# Nanobody Variants Against a DUF1843 Domain-Containing Protein

The target was a bacterial DUF1843 domain-containing protein: METSELAKILVALGCPSEKSSEMAAQLDKRAKQLAEQKSRAYDEALQHLLQLMKQGWAAQDRSQ

The starting nanobody, numbered sequentially rather than by an antibody scheme, was: QVQLVESGGGLVQPGGSLRLSCAASGRISDLEMMNWVRQPPGKGLEWVSGILMDISLMTYADSVEGRFTIIRDNDKKMVYLQMTSLKTEDTAVYYCARTTEETFEMSYEGQGTQVTVSS

The predicted pose of the binder on its target:
């Protein structure tokens, strides 16, 4: 996935926009590593990471 | 099974600093996230910060951004919360919590540590 598109997804999940590009780059890199290391599809690895990260932002949104 | 023990809380004046510790007694998966969550007096749980355990990818609640830093030390099996510029509204019991890869829900394993910010 393009990191610019991933950054937009992260903002939609609750990531601050000024941090989204760097965070997207780190997630893309890690998802590629996980796909290689664990014989998983890139999309599976990426979705796993996104699910982990969104729990905090989702909790914050509900508390506001 | 993972056990989590929070420590480092205390009484501090506004503008002060504290560093909280969360000690893990077992293996935490590289595919899990560790979080700090707090409960202010008479209120519900409020998420504070999280860190992905295999890389230092860190997230923060808006209310603590720029003041708190989450830190991971895998060799010591420790996660820390470095708090600075503390305010009275930061008064709470602080818990560390694991976002598990099985359910993607936060799991609370410890008793928490009290932080009191008061003049």
């Amino acid at each position: 996935m393009e990191t610019s598109e991933l950054a937009k997804i992260l903002v939609a999940l609750g990531c601050p926009s000024e941090k989204s590009s760097e965070m997207a780059a780190q997630l893309d890199k890690r998802a590629k590593q996980l796909a290689e290391q664990k014989s998983r599809a890139y999309d599976e690895a990426l979705q796993h990471l996104l699910q982990l990260m969104k729990q905090g932002w989702a909790a914050q949104d509900r508390s506001q | 099974q993972v056990q989590l023990v929070e420590s480092g809380g205390g009484l501090v004046q506004p503008g002060g600093s504290l560093r909280l510790s969360c000690a893990a007694s077992g293996r935490i998966s590289d595919l899990e996230m560790m979080n700090w969550v707090r409960q202010p007096p008479g209120k519900g749980l409020e998420w504070v910060s999280g860190i992905l355990m295999d890389i230092s990818l860190m997230t923060y609640a808006d209310s603590v951004e720029g003041r708190f830093t989450i830190i991971r030390d895998n060799d010591k099996k420790m996660v820390y919360l470095q708090m600075t510029s503390l305010k009275t509204e930061d008064t709470a019991v602080y818990y560390c919590a694991r976002t598990t890869e099985e359910t993607f829900e936060m799991s609370y394993e410890g008793q928490g540590t009290q932080v009191t910010v008061s003049s």

All structures and binding outcomes described here were computed, not measured.

## The binding loops and the target surface around His48

Step 1 introduced L31M+M106F. Binder Leu31 lay against target Leu34 and His48, with a backbone hydrogen bond to the latter, while binder Met106 touched target Gln55. The pair was predicted to improve binding and became the working design. Met31 kept the leucine's contacts, Phe106 additionally reached target Ala59, and binder Asp30 gained a salt bridge to target Arg30. The ring may have covered more of the helix, although neither mutation was tested alone.

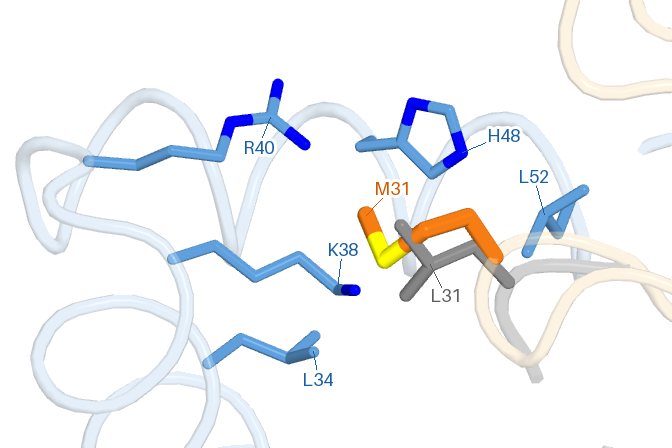
L31M near target Leu34 and His48, with the old side chain gray, the new one orange and target residues blue. Each close-up shows one of several predicted models, with close polar atoms joined by dashes; the discussion ignores those that don't recur across predictions.

Step 2 tried M33I+E101N. Binder Met33 rested on target Leu52 and Met53, whereas binder Glu101 only grazed target His48. The combination was predicted to be strongly deleterious, and no reliable complex emerged. Branched isoleucine may have fitted poorly where flexible methionine had lain, but the lost charge could also have mattered.

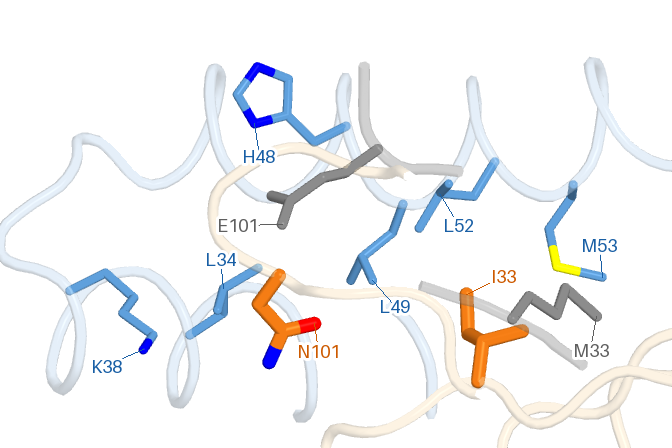
M33I+E101N with target His48, Leu52 and Met53.

In step 3, F104L replaced a binder ring that contacted target His48, Gln51, Leu52 and Gln55. This was predicted to impair binding. Leucine retained only target Gln51 and Leu52. Binder Glu101 settled against target His48, but binder Met31 lost its hydrogen bond there, and binder Phe106 left target Gln55. Leucine was probably too small to span this helical face.

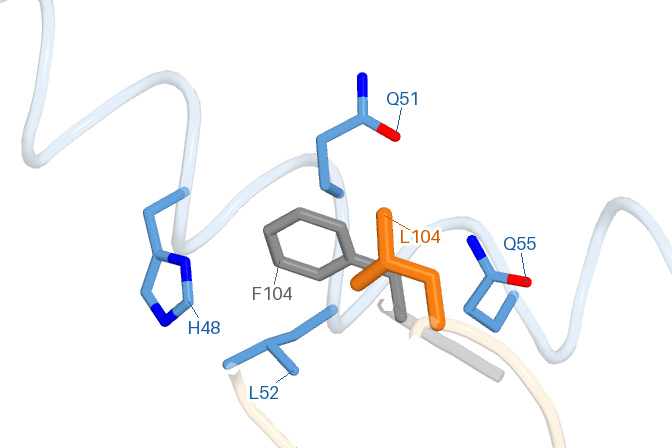
F104L beside target His48, Gln51, Leu52 and Gln55.

Step 4 made M53V, at a binder position with no persistent target contact. Predicted to be beneficial, it joined the working design. Valine made no lasting contact either, but its neighbors shifted: binder Ser56 hydrogen-bonded to target Gln26, and binder Leu57 met target Arg30, which lost its contacts with binder Asp54 and Ile55. The effect was presumably indirect, through the shape of the loop.

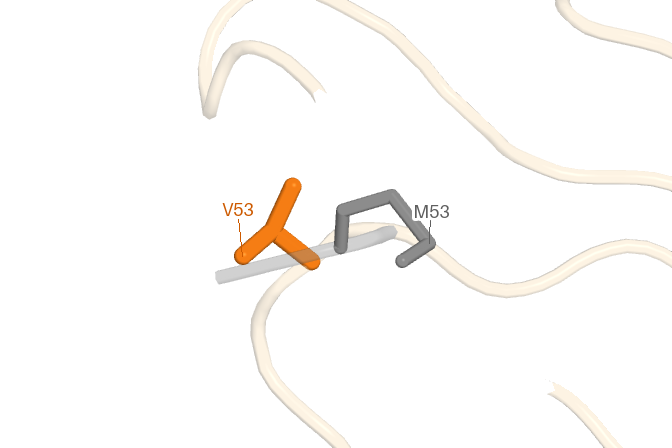
M53V, with no target residue near enough to be drawn.

Step 5 applied M31L+F106M. Binder Met31 had been touching target Leu34, Lys38 and His48, and binder Phe106 target Gln55 and Ala59. This reversal of step 1 was predicted to be deleterious and was dropped. The Lys38 and Ala59 contacts disappeared, although binder Asp54 recovered its salt bridge to target Arg30. The extra reach of Met31 and Phe106 together apparently still helped alongside Val53.

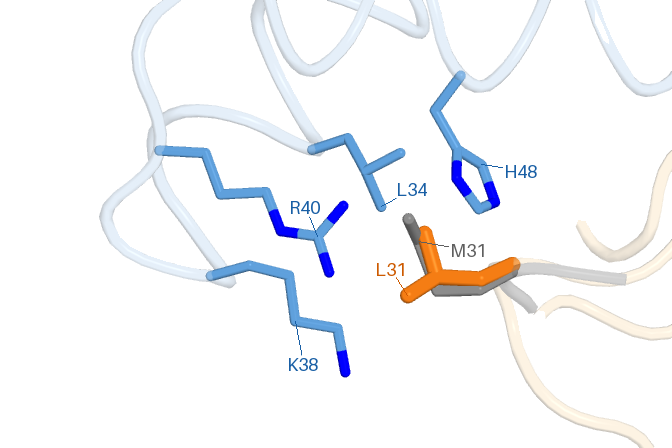
M31L among target Leu34, Lys38, Arg40 and His48.

## The hydrophobic center and its polar border

Step 6 combined L52Q+S56N. Binder Leu52 sat against target Leu49, and binder Ser56 was hydrogen-bonded to target Gln26. Binding was predicted to be severely impaired, and the nanobody could not be placed with confidence. A polar amide against a leucine was a plausible cause, though the serine replacement may have contributed.

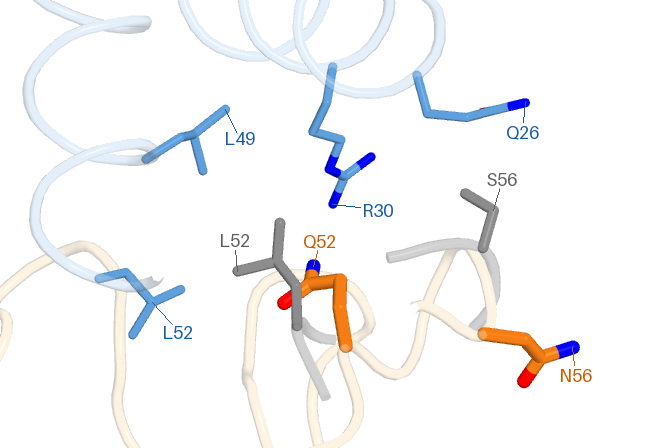
L52Q+S56N near target Gln26, Arg30 and Leu49.

In step 7, F104G removed the binder side chain lying across target His48, Gln51 and Leu52. The mutation was predicted to be highly deleterious, leaving no well-defined binding mode. Glycine probably left that surface uncovered and may also have loosened the loop.

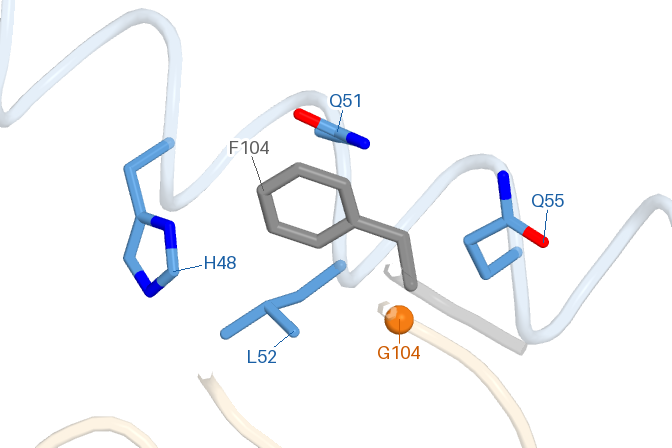
F104G opposite target His48, Gln51 and Leu52.

Step 8 paired M31I+F104L, changing binder residues that both contacted target His48. Met31 also reached target Leu34 and Lys38, and Phe104 target Gln51 and Leu52. Together the mutations were predicted to impair binding greatly. Ile31 gained target Ala45, Leu49 and Leu52 but lacked the backbone hydrogen bond to His48. Leu104 lost His48 altogether, and the salt bridge from binder Asp30 to target Arg30 broke. Added nonpolar contact seemingly could not offset these losses.

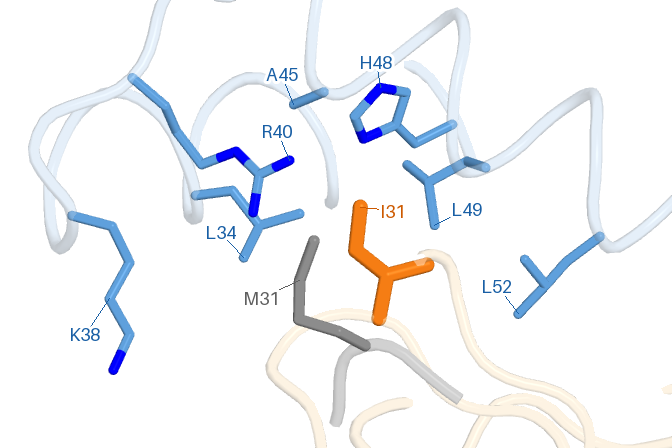
M31I with target Leu34, Ala45, His48, Leu49 and Leu52.

Step 9 tested L57Q, where binder Leu57 leaned on target Gln26 and Arg30. A large impairment of binding was predicted, with no dependable arrangement of the chains. Although both target residues are polar, their side chains have hydrocarbon stems, which leucine likely suited better than glutamine.

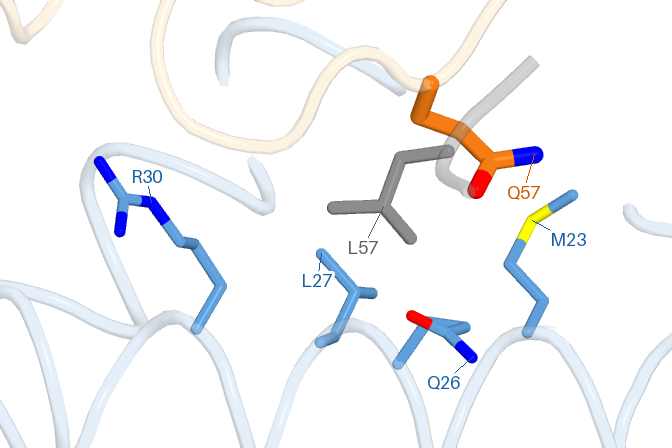
L57Q beside target Met23, Gln26, Leu27 and Arg30.

Step 10 introduced E32W at a binder glutamate that merely brushed target Leu52. It was predicted to be strongly deleterious, and the position of the nanobody became uncertain. The bulky indole may have crowded the interface or distorted the loop, but the original contact explained little.

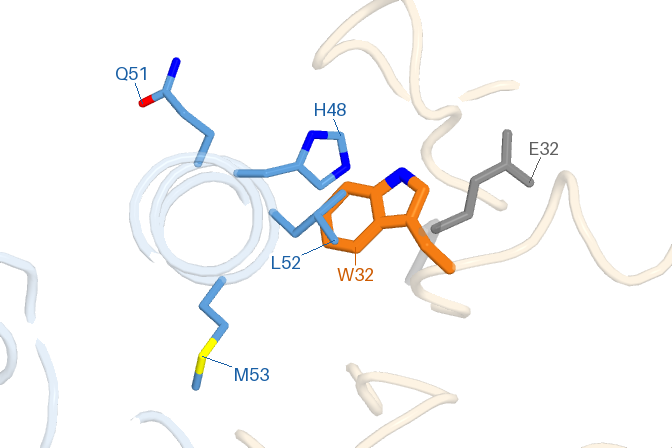
E32W, overlaid on the earlier design's pose, near target His48, Gln51, Leu52 and Met53.

## The loop along the target helix from His48 to Ala59

Step 11 made S56D+F104L, altering the binder's hydrogen-bond partner for target Gln26 and its ring over target His48, Gln51 and Leu52. The pair was predicted to impair binding severely, and no trustworthy complex formed. Leucine had already fared poorly at position 104, so the role of the new negative charge remained unclear.

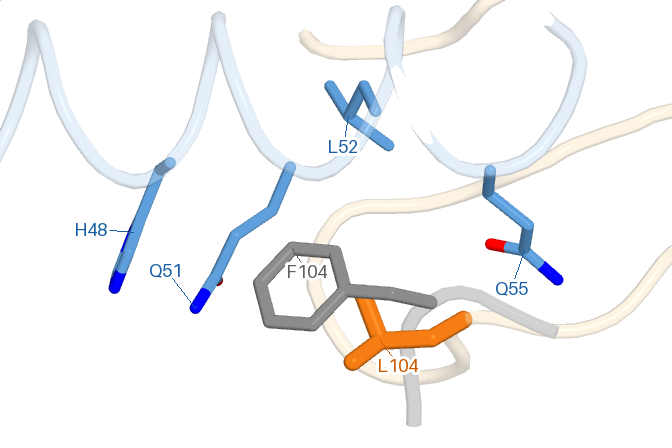
F104L facing target His48, Gln51, Leu52 and Gln55.

Step 12 examined F104L alone, now with binder Val53 present and the ring again starting on target His48, Gln51 and Leu52. The mutation was predicted to be highly deleterious and gave no settled orientation. Its cost exceeded that in step 3, suggesting that this background depended more on the ring. F104L could therefore have sufficed for the outcomes of steps 8 and 11.

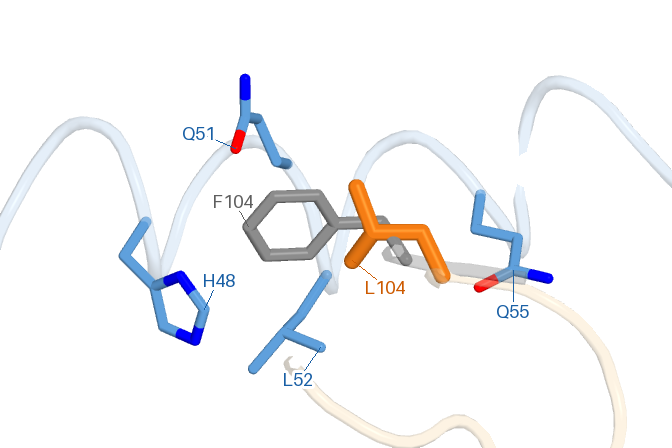
F104L against target His48, Gln51, Leu52 and Gln55.

In step 13, F104N+E105Y changed the same ring along with binder Glu105, which had no stable target contact. Binding was predicted to be greatly impaired, and the interface could not be modelled reliably. A small amide probably replaced the ring poorly, and an aromatic residue next door did not compensate.

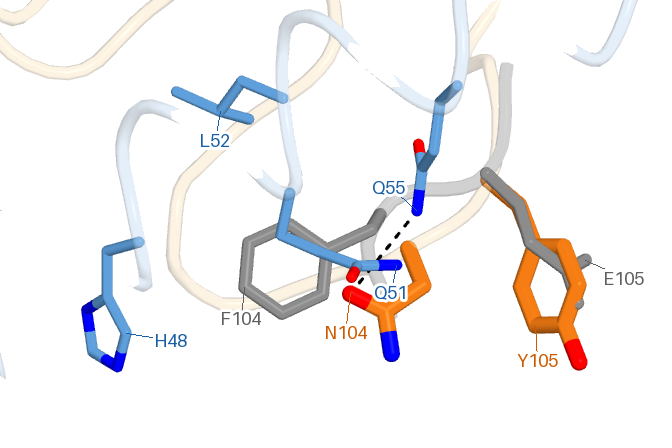
F104N+E105Y near target His48, Gln51, Leu52 and Gln55.

Step 14 placed F106P where binder Phe106 covered target Gln55 and Ala59. Proline was predicted to be severely deleterious, with no convincing docked structure. It removed the aromatic surface and restricted the backbone, either of which could have been responsible.

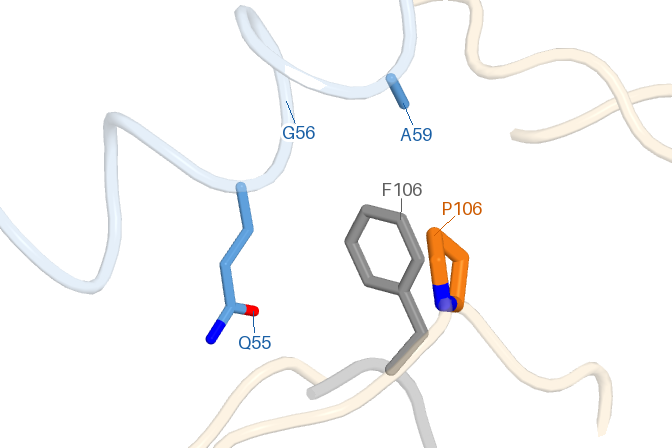
F106P beside target Gln55, Gly56 and Ala59.

Step 15 tried E105I, at the binder glutamate that lacked a consistent partner on the target. The change was predicted to impair binding sharply, and the complex was left undefined. Direct contacts did not explain this result, though the glutamate may have supported the loop's conformation.

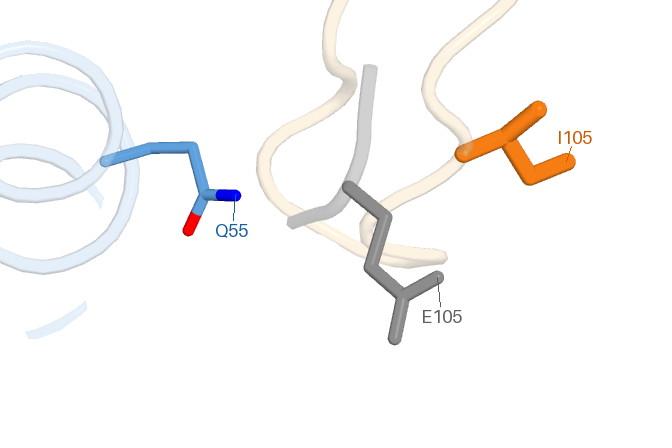
E105I, superimposed on the earlier design's pose, with target Gln55.

## The surface around target Arg30 and Leu34

Step 16 combined M31Q+M33W. Binder Met31 contacted target Leu34, Lys38 and His48, and binder Met33 lay on target Leu52 and Met53. These mutations were predicted to be strongly deleterious and yielded no credible placement. Glutamine may have been too polar for its site, or tryptophan too large for the space that methionine filled.

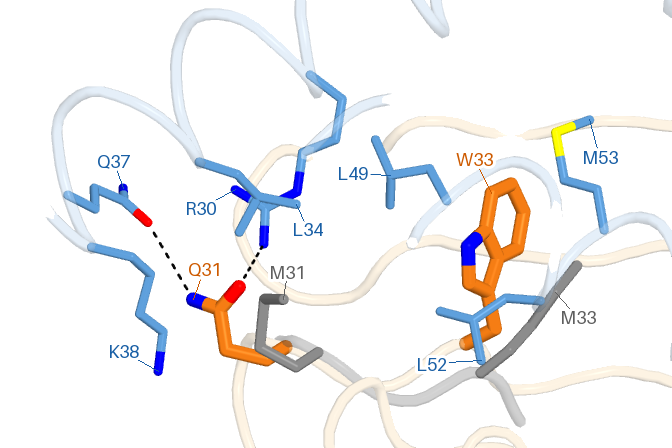
M31Q+M33W among target Leu34, Lys38, Leu52 and Met53.

Step 17 introduced D30E+L52G. Binder Asp30 formed salt bridges with target Arg30 and Lys38, while binder Leu52 touched target Leu49. The prediction was for greatly impaired binding, without a clear bound geometry. Because glutamate preserved the charge, losing the leucine seemed the likelier cause, in keeping with step 6, but neither step isolated it.

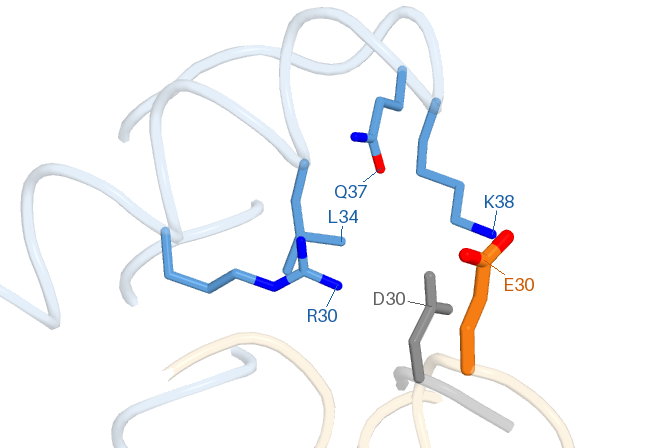
D30E, laid onto the earlier design's pose, near target Arg30, Leu34 and Lys38.

Step 18 applied M31L+M58P. Binder Met31 still met target Leu34, Lys38 and His48, and binder Met58 made marginal contact with target Met23. The pair was predicted to improve binding and entered the working design. Leu31 touched target Arg40 and His48 and kept the backbone hydrogen bond, while Pro58 stayed peripheral. Target Arg30 exchanged its salt bridge with binder Asp30 for one with binder Asp54 and regained binder Ile55, as binder Ser56 and Leu57 left target Gln26. Proline may have favored this arrangement by stiffening the backbone, although its effect was not separated from that of Leu31.

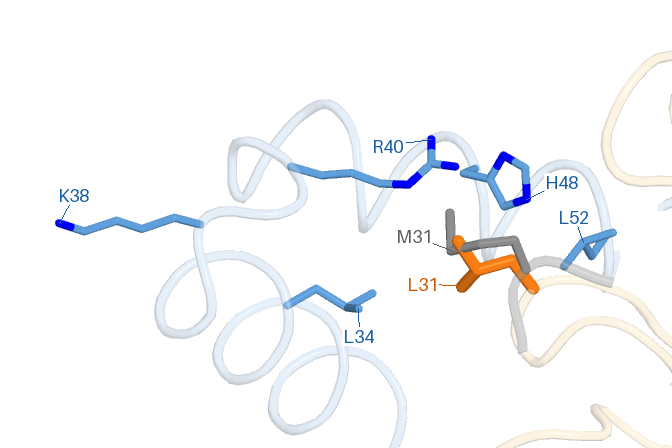
M31L with target Leu34, Lys38, Arg40 and His48.

Step 19 shortened two binder side chains with I55V+E101D. Ile55 rested against target Gln26 and Arg30, and Glu101 formed a salt bridge with target Arg40. The combination was predicted to be highly deleterious, and no secure binding mode remained. Both mutations conserved chemical character, so reach probably mattered at one or both positions.

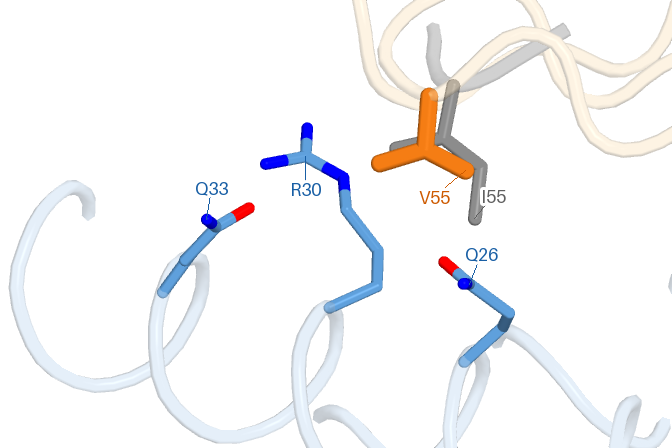
I55V near target Gln26, Arg30 and Gln33.

## The interface as a whole

The best design came from step 18. It carried M53V+M58P+M106F relative to the start, a combination predicted to improve binding greatly.

Its sequence was: QVQLVESGGGLVQPGGSLRLSCAASGRISDLEMMNWVRQPPGKGLEWVSGILVDISLPTYADSVEGRFTIIRDNDKKMVYLQMTSLKTEDTAVYYCARTTEETFEFSYEGQGTQVTVSS

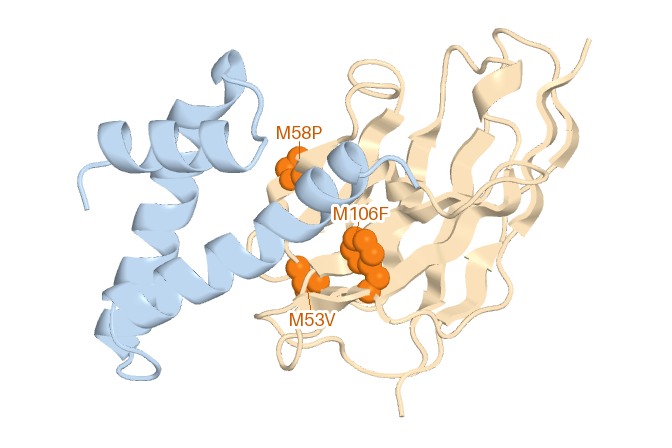
The final complex, with the target pale blue, the binder pale orange and the side chains of M53V+M58P+M106F as orange spheres.

The predictions favored a binder that laid nonpolar side chains across the target's helices. The clearest preference was for binder Phe104 over target His48, Gln51 and Leu52, followed by binder Leu57, which finally lay on target Met23, Leu27 and Met53. Paired mutations also supported a flexible Met33 against target Leu52 and Met53, a hydrophobic binder Leu52 against target Leu49, and an aromatic Phe106 beside target Gln55. Binder position 31 accommodated methionine or leucine, both compatible with the backbone hydrogen bond to target His48.

Around this center, the best model paired binder Asp54, Glu65 and Glu101 with target Arg30, Lys19 and Arg40, respectively, and set the untested binder residues Trp47 and Thr59 against target Trp57. Binder Val53, and possibly Pro58, appeared to help indirectly. The predictions disfavored shrinking the hydrophobic contact residues or making them polar, placing proline at binder position 106, and exchanging binder Glu32 or Glu105 for bulky nonpolar residues, however little those glutamates touched the target.